Biochemist: What are the target and the starting design?

Structural biologist: The target is PTS sugar transporter subunit IIA from Lactobacillales, possibly just one domain of it, and the binder is a nanobody.

Biochemist: So we have this target: MDIRDLLLKNVMIMDLKGTTKEAVIDEMVAKYHAEGIVTDADEYRNDILKRESESTTGIGEGIAMPHAKDSAVTRATVLFAKSTKGVDFNALDGQPVHLFFMIAAPEGANNEHLAALAALSSTFDQ

And this starting nanobody: QVQLVESGGGLVQAGGSLRLSCAASGSVDGAFYRGWYRQAPGKQRELVAAITINGRLIYADSVKGRFTLSRDNAKNTVYLQMNSLKPEDTAVYYCNVNLDGNYWGQGTQVTVSS

Computed backbone of the complex, before any changes:
């Protein structure tokens, strides 16, 4: 599967307005909800934040990959978002995050599916 | 479905060395990162070292130059070589895999005596 097939043009935010971790997650989840990818924004938001609180998905060099499996997700999708100012995401290298790849997966998705989406997203960043 | 087994902790005098191992059972292919966190009594768990999906090594400032993270893919194992140990390194060290969720080992105690 080509990563470009997963990055739907309608699921992009070229200028995130939020300045905090929760604010940018809220914006990305709202975009997913507006596009019909996520049917319950509050549930998905809470799953993303819970997952993030266990350890960061800010993998360094200005990149984060927030993700959670959730029954509110209608199909596997990757959302791209950009923050010009950068956001403190408690990234592994201590740097602000500017590029976000939010990986949405239905609850029944296999772990291999989510891992494949993550691997494809990291390759795209190259 | 991923289980992590740490080994190699123990008691060592300041200036000494220890090597921690973390063997994974199950696939960790596609993990966003693997590595080590530590938690001293009364403190928050903190990152020690990680290797990201792109192969980049990241170290906490407090351990740079003293600790080295390495990986043996054939054994599905990551290692943490800890040199020039200080009493401040005393903590429980937890292996971590960040994949579809966070997977944690049970922890291994490292105690550095002065």
């Amino acid at each position: 599967m080509d990563i470009r097939d997963l990055l739907l043009k309608n699921v992009m935010i070229m200028d995130l307005k939020g300045t905090t971790k929760e604010a940018v997650i809220d914006e990305m989840v709202a975009k997913y909800h507006a596009e019909g990818i996520v049917t319950d924004a509050d549930e998905y938001r809470n799953d993303i934040l819970k997952r993030e609180s266990e350890s960061t998905t800010g993998i360094g060099e200005g990149i984060a990959m927030p993700h959670a499996k959730d029954s509110a997700v209608t199909r596997a999708t990757v959302l791209f978002a950009k923050s010009t100012k950068g956001v403190d995401f408690n990234a592994l290298d201590g740097q602000p995050v500017h590029l976000f790849f939010m990986i949405a997966a239905p609850e029944g998705a296999n772990n291999e599916h989510l891992a494949a989406l993550a691997a494809l997203s990291s390759t795209f960043d190259q | 479905q991923v289980q992590l087994v740490e080994s190699g902790g123990g008691l060592v005098q300041a200036g000494g060395s220890l090597r921690l191992s973390c063997a994974a059972s199950g696939s960790v292919d596609g993990a966003f990162y693997r590595g080590w966190y530590r938690q001293a009594p009364g403190k928050q768990r903190e990152l020690v070292a990680a290797i990201t999906i792109n192969g980049r090594l990241i170290y906490a400032d407090s351990v740079k130059g003293r600790f080295t993270l390495s990986r043996d893919n054939a054994k599905n194992t990551v290692y943490l070589q800890m040199n020039s140990l200080k009493p401040e390194d005393t903590a429980v060290y937890y292996c971590n895999v960040n994949l579809d969720g966070n997977y944690w080992g049970q922890g291994t105690q490292v105690t550095v005596s002065s």

How does it sit?

Structural biologist: Numbering sequentially along each chain, CDR1 lays F32 against the target's M65, H67, I103 and A118, while its Y33 hydrogen-bonds to the target's S55 and the backbone of T56. In CDR2, R56 forms a salt bridge with the target's E61, and I58 joins framework L47 against the target's L92. CDR3 supplies mostly polar contacts, including a backbone hydrogen bond from L99 to the target's H67. All structures and outcomes here are computed, with each effect inferred by comparing predicted interfaces rather than measured.

Biochemist: What does R56K do in CDR2?

Structural biologist: The modelled interface is about as good as before. Lysine keeps the salt bridge to the target's E61, so either positive side chain seems to serve. The starting design remains the running best.

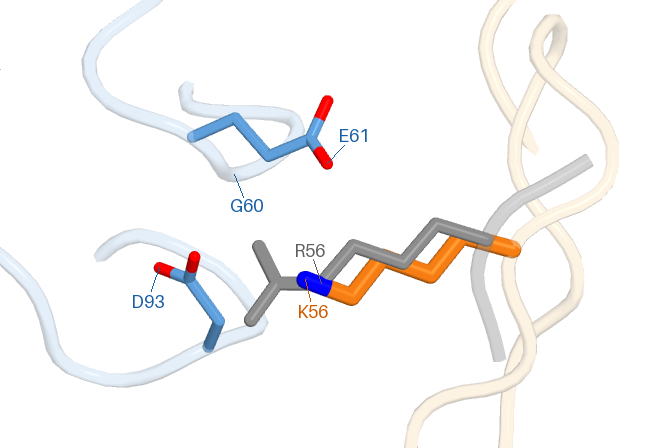
R56K near the target's G60, E61 and D93, with the old side chain gray, the new one orange and target residues blue. Only one of the repeated predictions is pictured each time, with dashes for its possible hydrogen bonds; a bond that most other predictions lack is treated as absent in the text.

Biochemist: And F32I, in CDR1?

Structural biologist: That gives a better predicted binder and becomes the running best. Isoleucine keeps the target's M65 but trades H67, I103 and A118 for T57 and I59. A smaller aliphatic side chain may fit this nonpolar patch more comfortably than a ring.

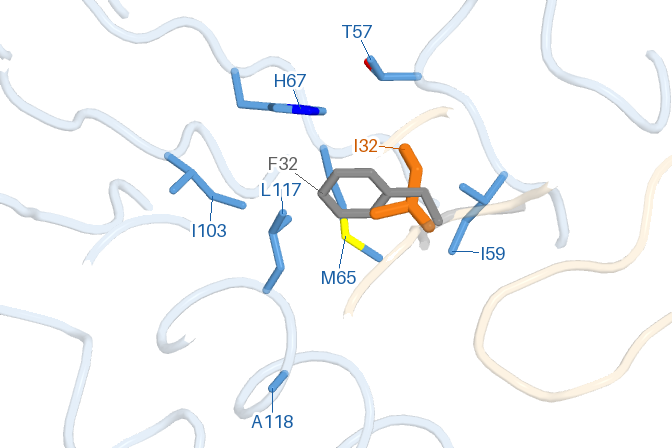
F32I among the target's T57, I59, M65, H67, I103 and A118.

Biochemist: What about N54L in CDR2?

Structural biologist: The calculation has no real preference, so asparagine stays. It rests against the target's F124, whereas leucine meets I59. The salt bridge from binder R56 to the target's D93 disappears, perhaps offsetting any hydrophobic gain.

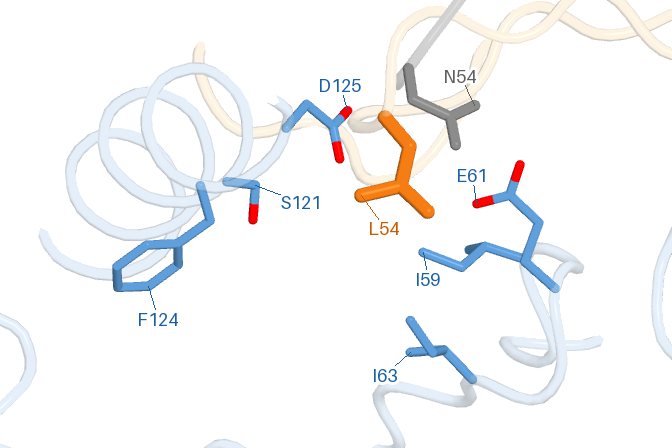
N54L near the target's I59 and F124.

Biochemist: How does I32T fare?

Structural biologist: The modelled interface deteriorates, and isoleucine is retained. Threonine holds the target's M65 but loses T57 and I59. It is branched like isoleucine, but probably too short and polar for this patch.

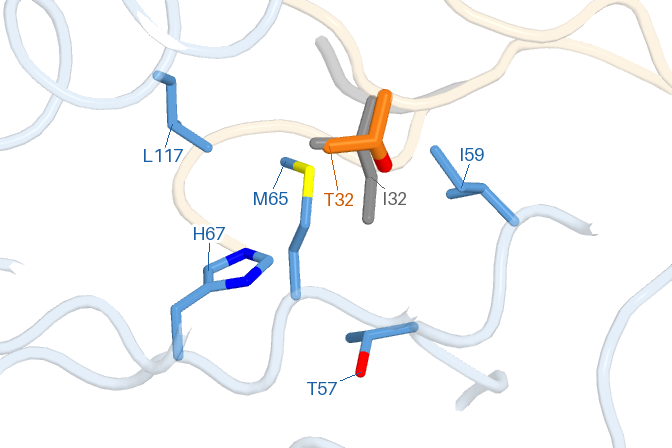
I32T beside the target's T57, I59 and M65.

Biochemist: What about Y33W/T52Y/G101D, spanning the three CDRs?

Structural biologist: It is far less likely to bind, by the model, and is dropped. Binder Y33 had hydrogen-bonded to the target's S55 and T56 and leaned on L92, while binder T52 and G101 only grazed the surface. The variant cannot be placed reliably, so there are no new contacts to interpret and no single substitution to blame.

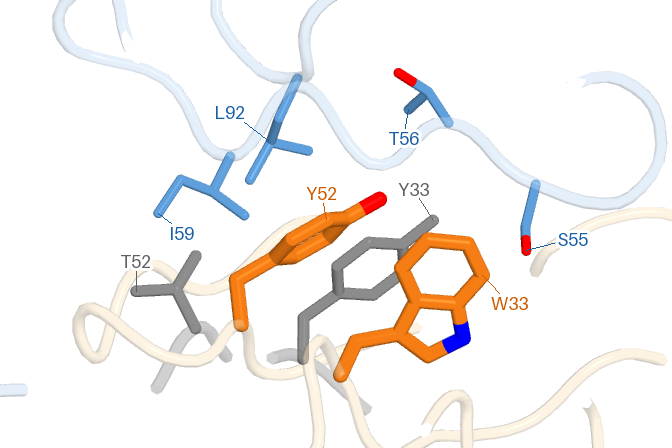
Y33W and T52Y with the target's S55, T56, I59 and L92.

Biochemist: And Y33K/N96Y/N102Q, in CDR1 and CDR3?

Structural biologist: The calculation strongly disfavors it, so it is set aside too. Again no dependable pose emerges. It replaces binder N96, which merely brushed the target's S55, and N102, which hydrogen-bonded to that serine and the backbone of R51. Losing Y33 is common to this design and the previous one, which suggests the tyrosine matters without proving it.

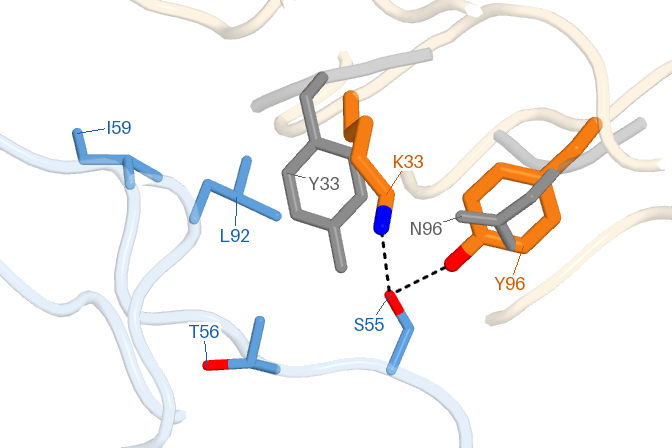
Y33K and N96Y with the target's S55, T56, I59 and L92.

Biochemist: What happens with G30H/I32Y/R56Y, in CDR1 and CDR2?

Structural biologist: This is a poorer predicted binder and is not kept. Binder H30 gains a hydrogen bond to the target's S121, and Y32 bonds to the target's H67 and H113 while leaving T57 and I59. Binder Y56 cannot make arginine's salt bridges to the target's E61 and D93, and CDR3 loses hydrogen bonds to the target's R51, T56 and H67. The new bonds apparently do not repay those losses.

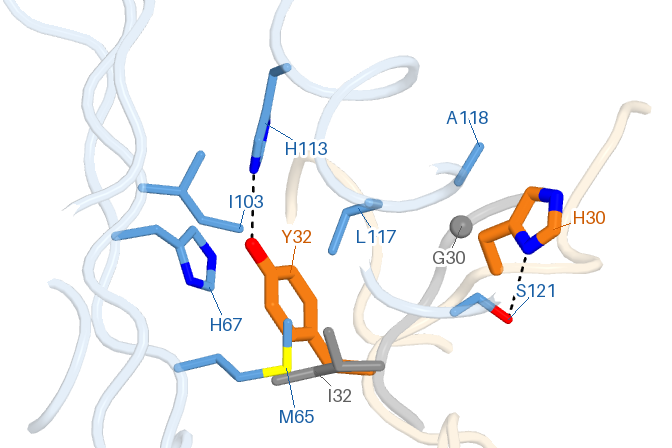
I32Y and G30H near the target's M65, H67, H113, L117 and S121.

Biochemist: What about N98M/G101S/N102G, all in CDR3?

Structural biologist: The modelled interface improves, making this the running best. Binder M98 packs against the target's T57, replacing asparagine's hydrogen bonds to R51, S55 and T56. Binder G102 bonds through its backbone to the target's E54, while S101 makes only glancing contact. Binder I32 also shifts to the target's L117 and S121. Nonpolar packing may be worth more here than polar bonds that compete with water, but no substitution can take sole credit.

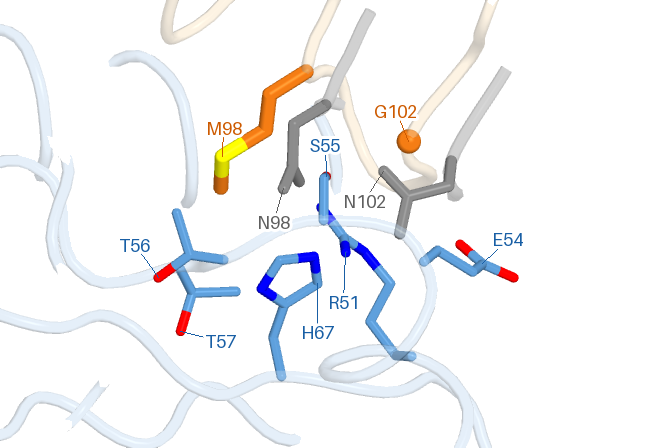
N98M and N102G beside the target's R51, E54, S55, T56 and T57.

Biochemist: How about R56H in CDR2?

Structural biologist: The design is disfavored by the calculation, so arginine stays. In this pose it lies against the target's D125, which histidine hardly reaches. A long, positive side chain probably suits these acidic surroundings better than a shorter, mostly neutral one.

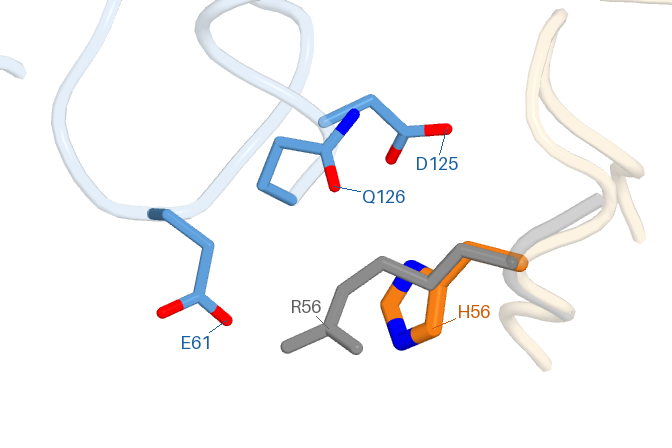
R56H near the target's E61, D125 and Q126.

Biochemist: And L99M in CDR3?

Structural biologist: The prediction is essentially level, and leucine is retained. It contacts the target only lightly, and the hydrogen bonds that methionine makes to the target's R51 and H67 use its backbone, so the side chain may matter little.

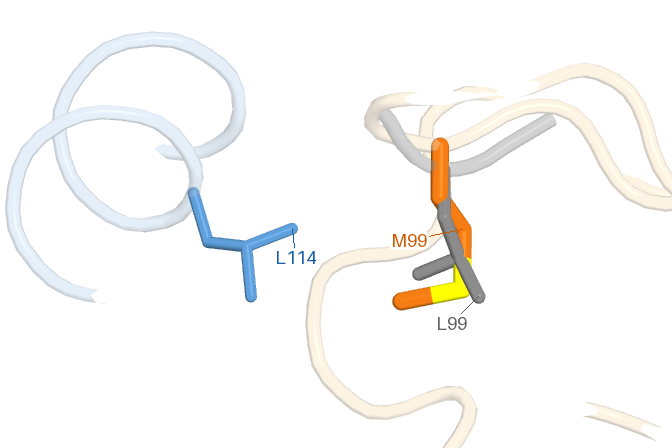
L99M beside the target's L114.

Biochemist: What does I32L/Y33F/I53N do, across CDR1 and CDR2?

Structural biologist: The modelled interface deteriorates sharply, and the running best stands. Binder L32 reaches the target's T57, I59 and M65. Binder F33 still packs on the target's L92 but has no hydroxyl to bond with the backbone of T56, and binder N53 gives up isoleucine's packing on the target's A118 and S122. This design alone cannot apportion the damage.

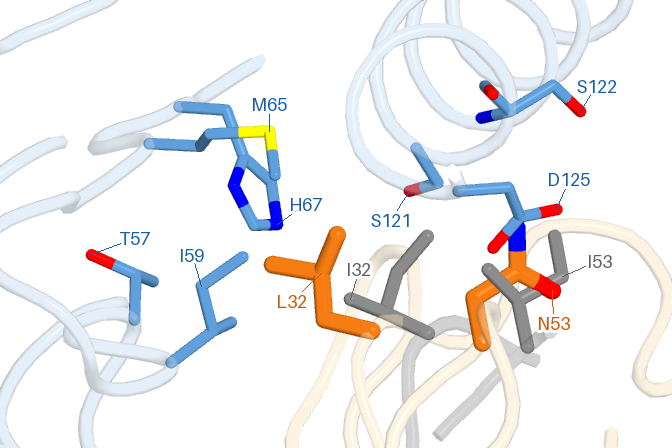
I32L and I53N with the target's T57, I59, M65, S121 and S122.

Biochemist: What about G55W in CDR2?

Structural biologist: It is less likely to bind, by the model, and glycine stays. Glycine just skims the target's D125, and tryptophan finds no lasting partner. Binder I53 and N54 both lose the target's S122, so the bulk may disturb the loop.

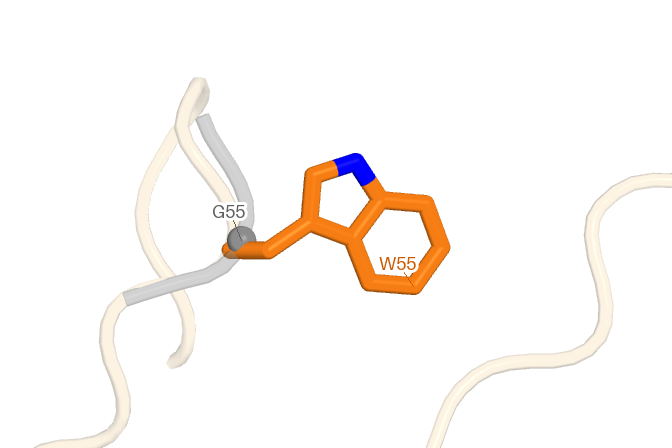
G55W, with no target residue close enough to be drawn.

Biochemist: And I32L by itself?

Structural biologist: The calculation favors it, and it becomes the running best. Position 32 moves from the target's L117 and S121 to T57, I59, M65 and H67, and binder Y33 regains its hydrogen bond to the target's S55. Leucine weighs the same as isoleucine, so shape is the likely difference. The earlier setback with I32L/Y33F/I53N therefore points to Y33F, I53N or the combination.

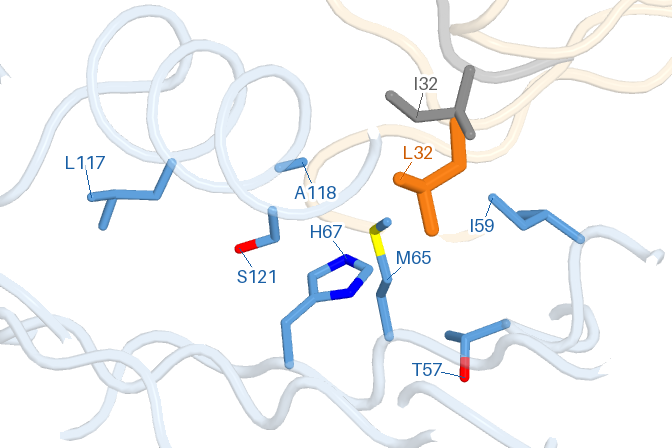
I32L among the target's T57, I59, M65, H67, L117 and S121.

Biochemist: What comes of D29S in CDR1?

Structural biologist: The modelled interface is practically unchanged, so aspartate remains. It has no persistent contact, and serine only brushes the target's A115, as befits a peripheral position.

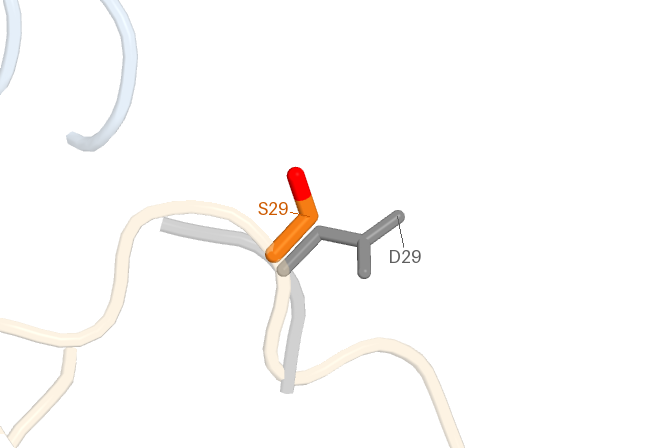
D29S, with no target residue near enough to be shown.

Biochemist: How does D100Y do in CDR3?

Structural biologist: It is neither a better nor a poorer predicted binder, and is not adopted. Aspartate sits loosely against the target, whereas tyrosine packs on the target's K69, N110, H113 and L114 and bonds through its backbone to H67. The contacts don't explain why this brings no gain.

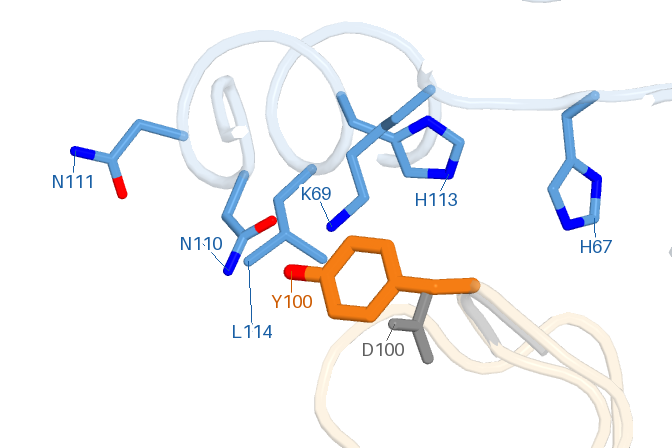
D100Y near the target's H67, K69, N110, H113 and L114.

Biochemist: And G102A, in the same loop?

Structural biologist: By the model, binding becomes less likely, so glycine is kept. Alanine packs against the target's E54, but the hydrogen bonds to that residue from binder G102 and framework W104 vanish. Even a methyl group may hinder this close approach.

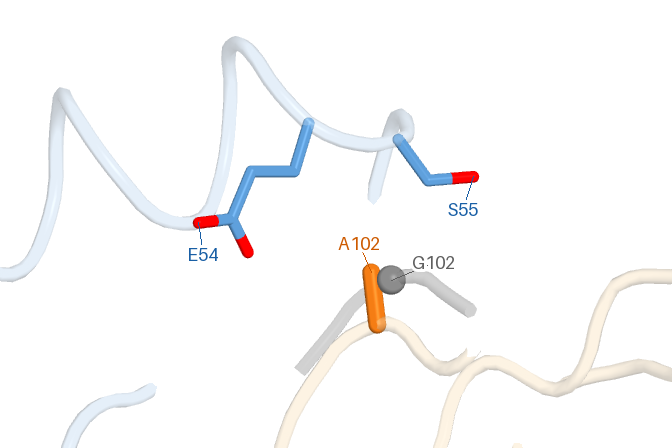
G102A beside the target's E54 and S55.

Biochemist: What about L32W?

Structural biologist: That is a much poorer predicted binder, and leucine stays. Tryptophan keeps the target's I59 and M65 but exchanges T57 and H67 for L120, S121 and F124. Hydrogen bonds from binder Y33 to target S55 and from binder L99 to target H67 are lost, suggesting that the ring displaces the nanobody.

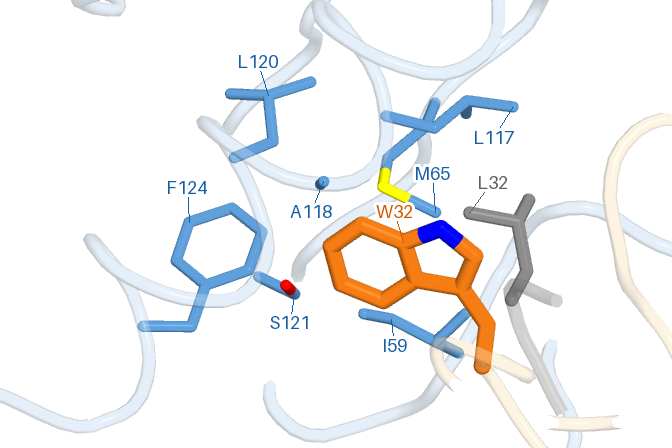
L32W among the target's I59, M65, L120, S121 and F124.

Biochemist: And L32F?

Structural biologist: It is heavily disfavored by the calculation and is not carried forward. Phenylalanine leaves the target's T57 and H67 much as tryptophan does, and the same hydrogen bonds break. It is the starting residue, but the remodelled interface seems poorly suited to a ring here.

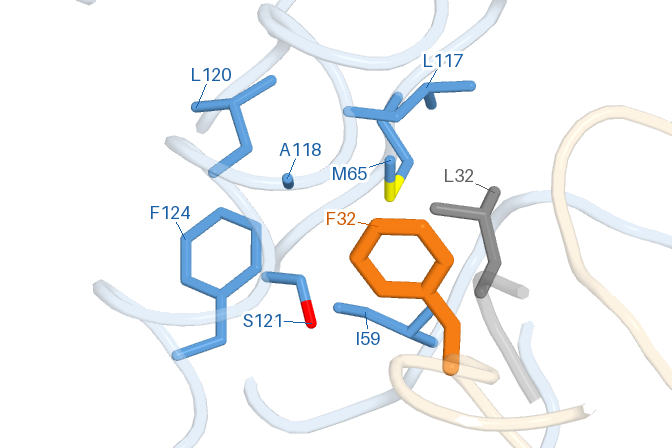
L32F among the target's I59, M65, L117, L120, S121 and F124.

Biochemist: What does D29F do in CDR1?

Structural biologist: The modelled interface deteriorates, and aspartate stays. Phenylalanine only grazes the target's A115, where aspartate had no stable contact, and binder R56 even gains a salt bridge to the target's D93. The contacts leave the decline unexplained.

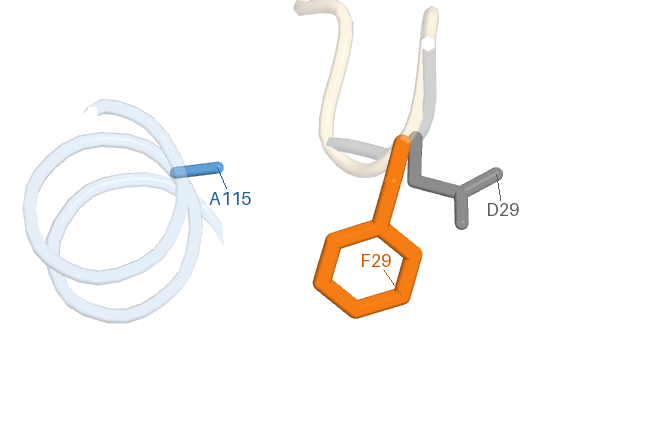
D29F near the target's A115.

Biochemist: Which design is best overall?

Structural biologist: The one carrying F32L/N98M/G101S/N102G relative to the start. It is a far better predicted binder, with a confidently modelled interface.

Its sequence is: QVQLVESGGGLVQAGGSLRLSCAASGSVDGALYRGWYRQAPGKQRELVAAITINGRLIYADSVKGRFTLSRDNAKNTVYLQMNSLKPEDTAVYYCNVMLDSGYWGQGTQVTVSS

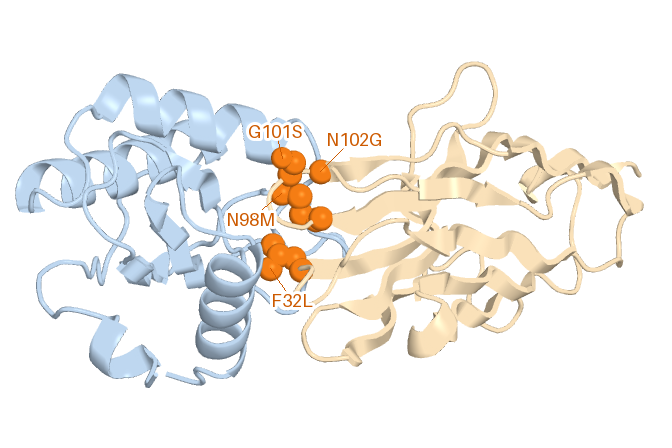
The whole final complex, with the target pale blue, the binder pale orange and side chains that differ from the start as orange spheres.

Biochemist: So what does this target want from a binder?

Structural biologist: The predictions favor a medium-sized aliphatic side chain at binder position 32, leucine best among those tried, against the target's T57, I59, M65 and H67. Beside it they favor keeping Y33, which bonds to the target's S55 and T56 and joins binder L47 and I58 around the target's L92. Binder I53 offers nonpolar packing on the target's A118, although neither it nor Y33 is ever changed alone. Binder position 56 suits a long, positive side chain facing the target's E61.

In CDR3, the favored combination has M98 against the target's R51, S55 and H67, the backbone of L99 bonded to the target's H67, and glycine at 102, where it and framework W104 bond to the target's E54. The predictions argue against aromatic rings or threonine at binder position 32, histidine at 56, alanine at 102 and large aromatics at 29 or 55. Extra contacts at binder positions 99 and 100 bring no predicted benefit.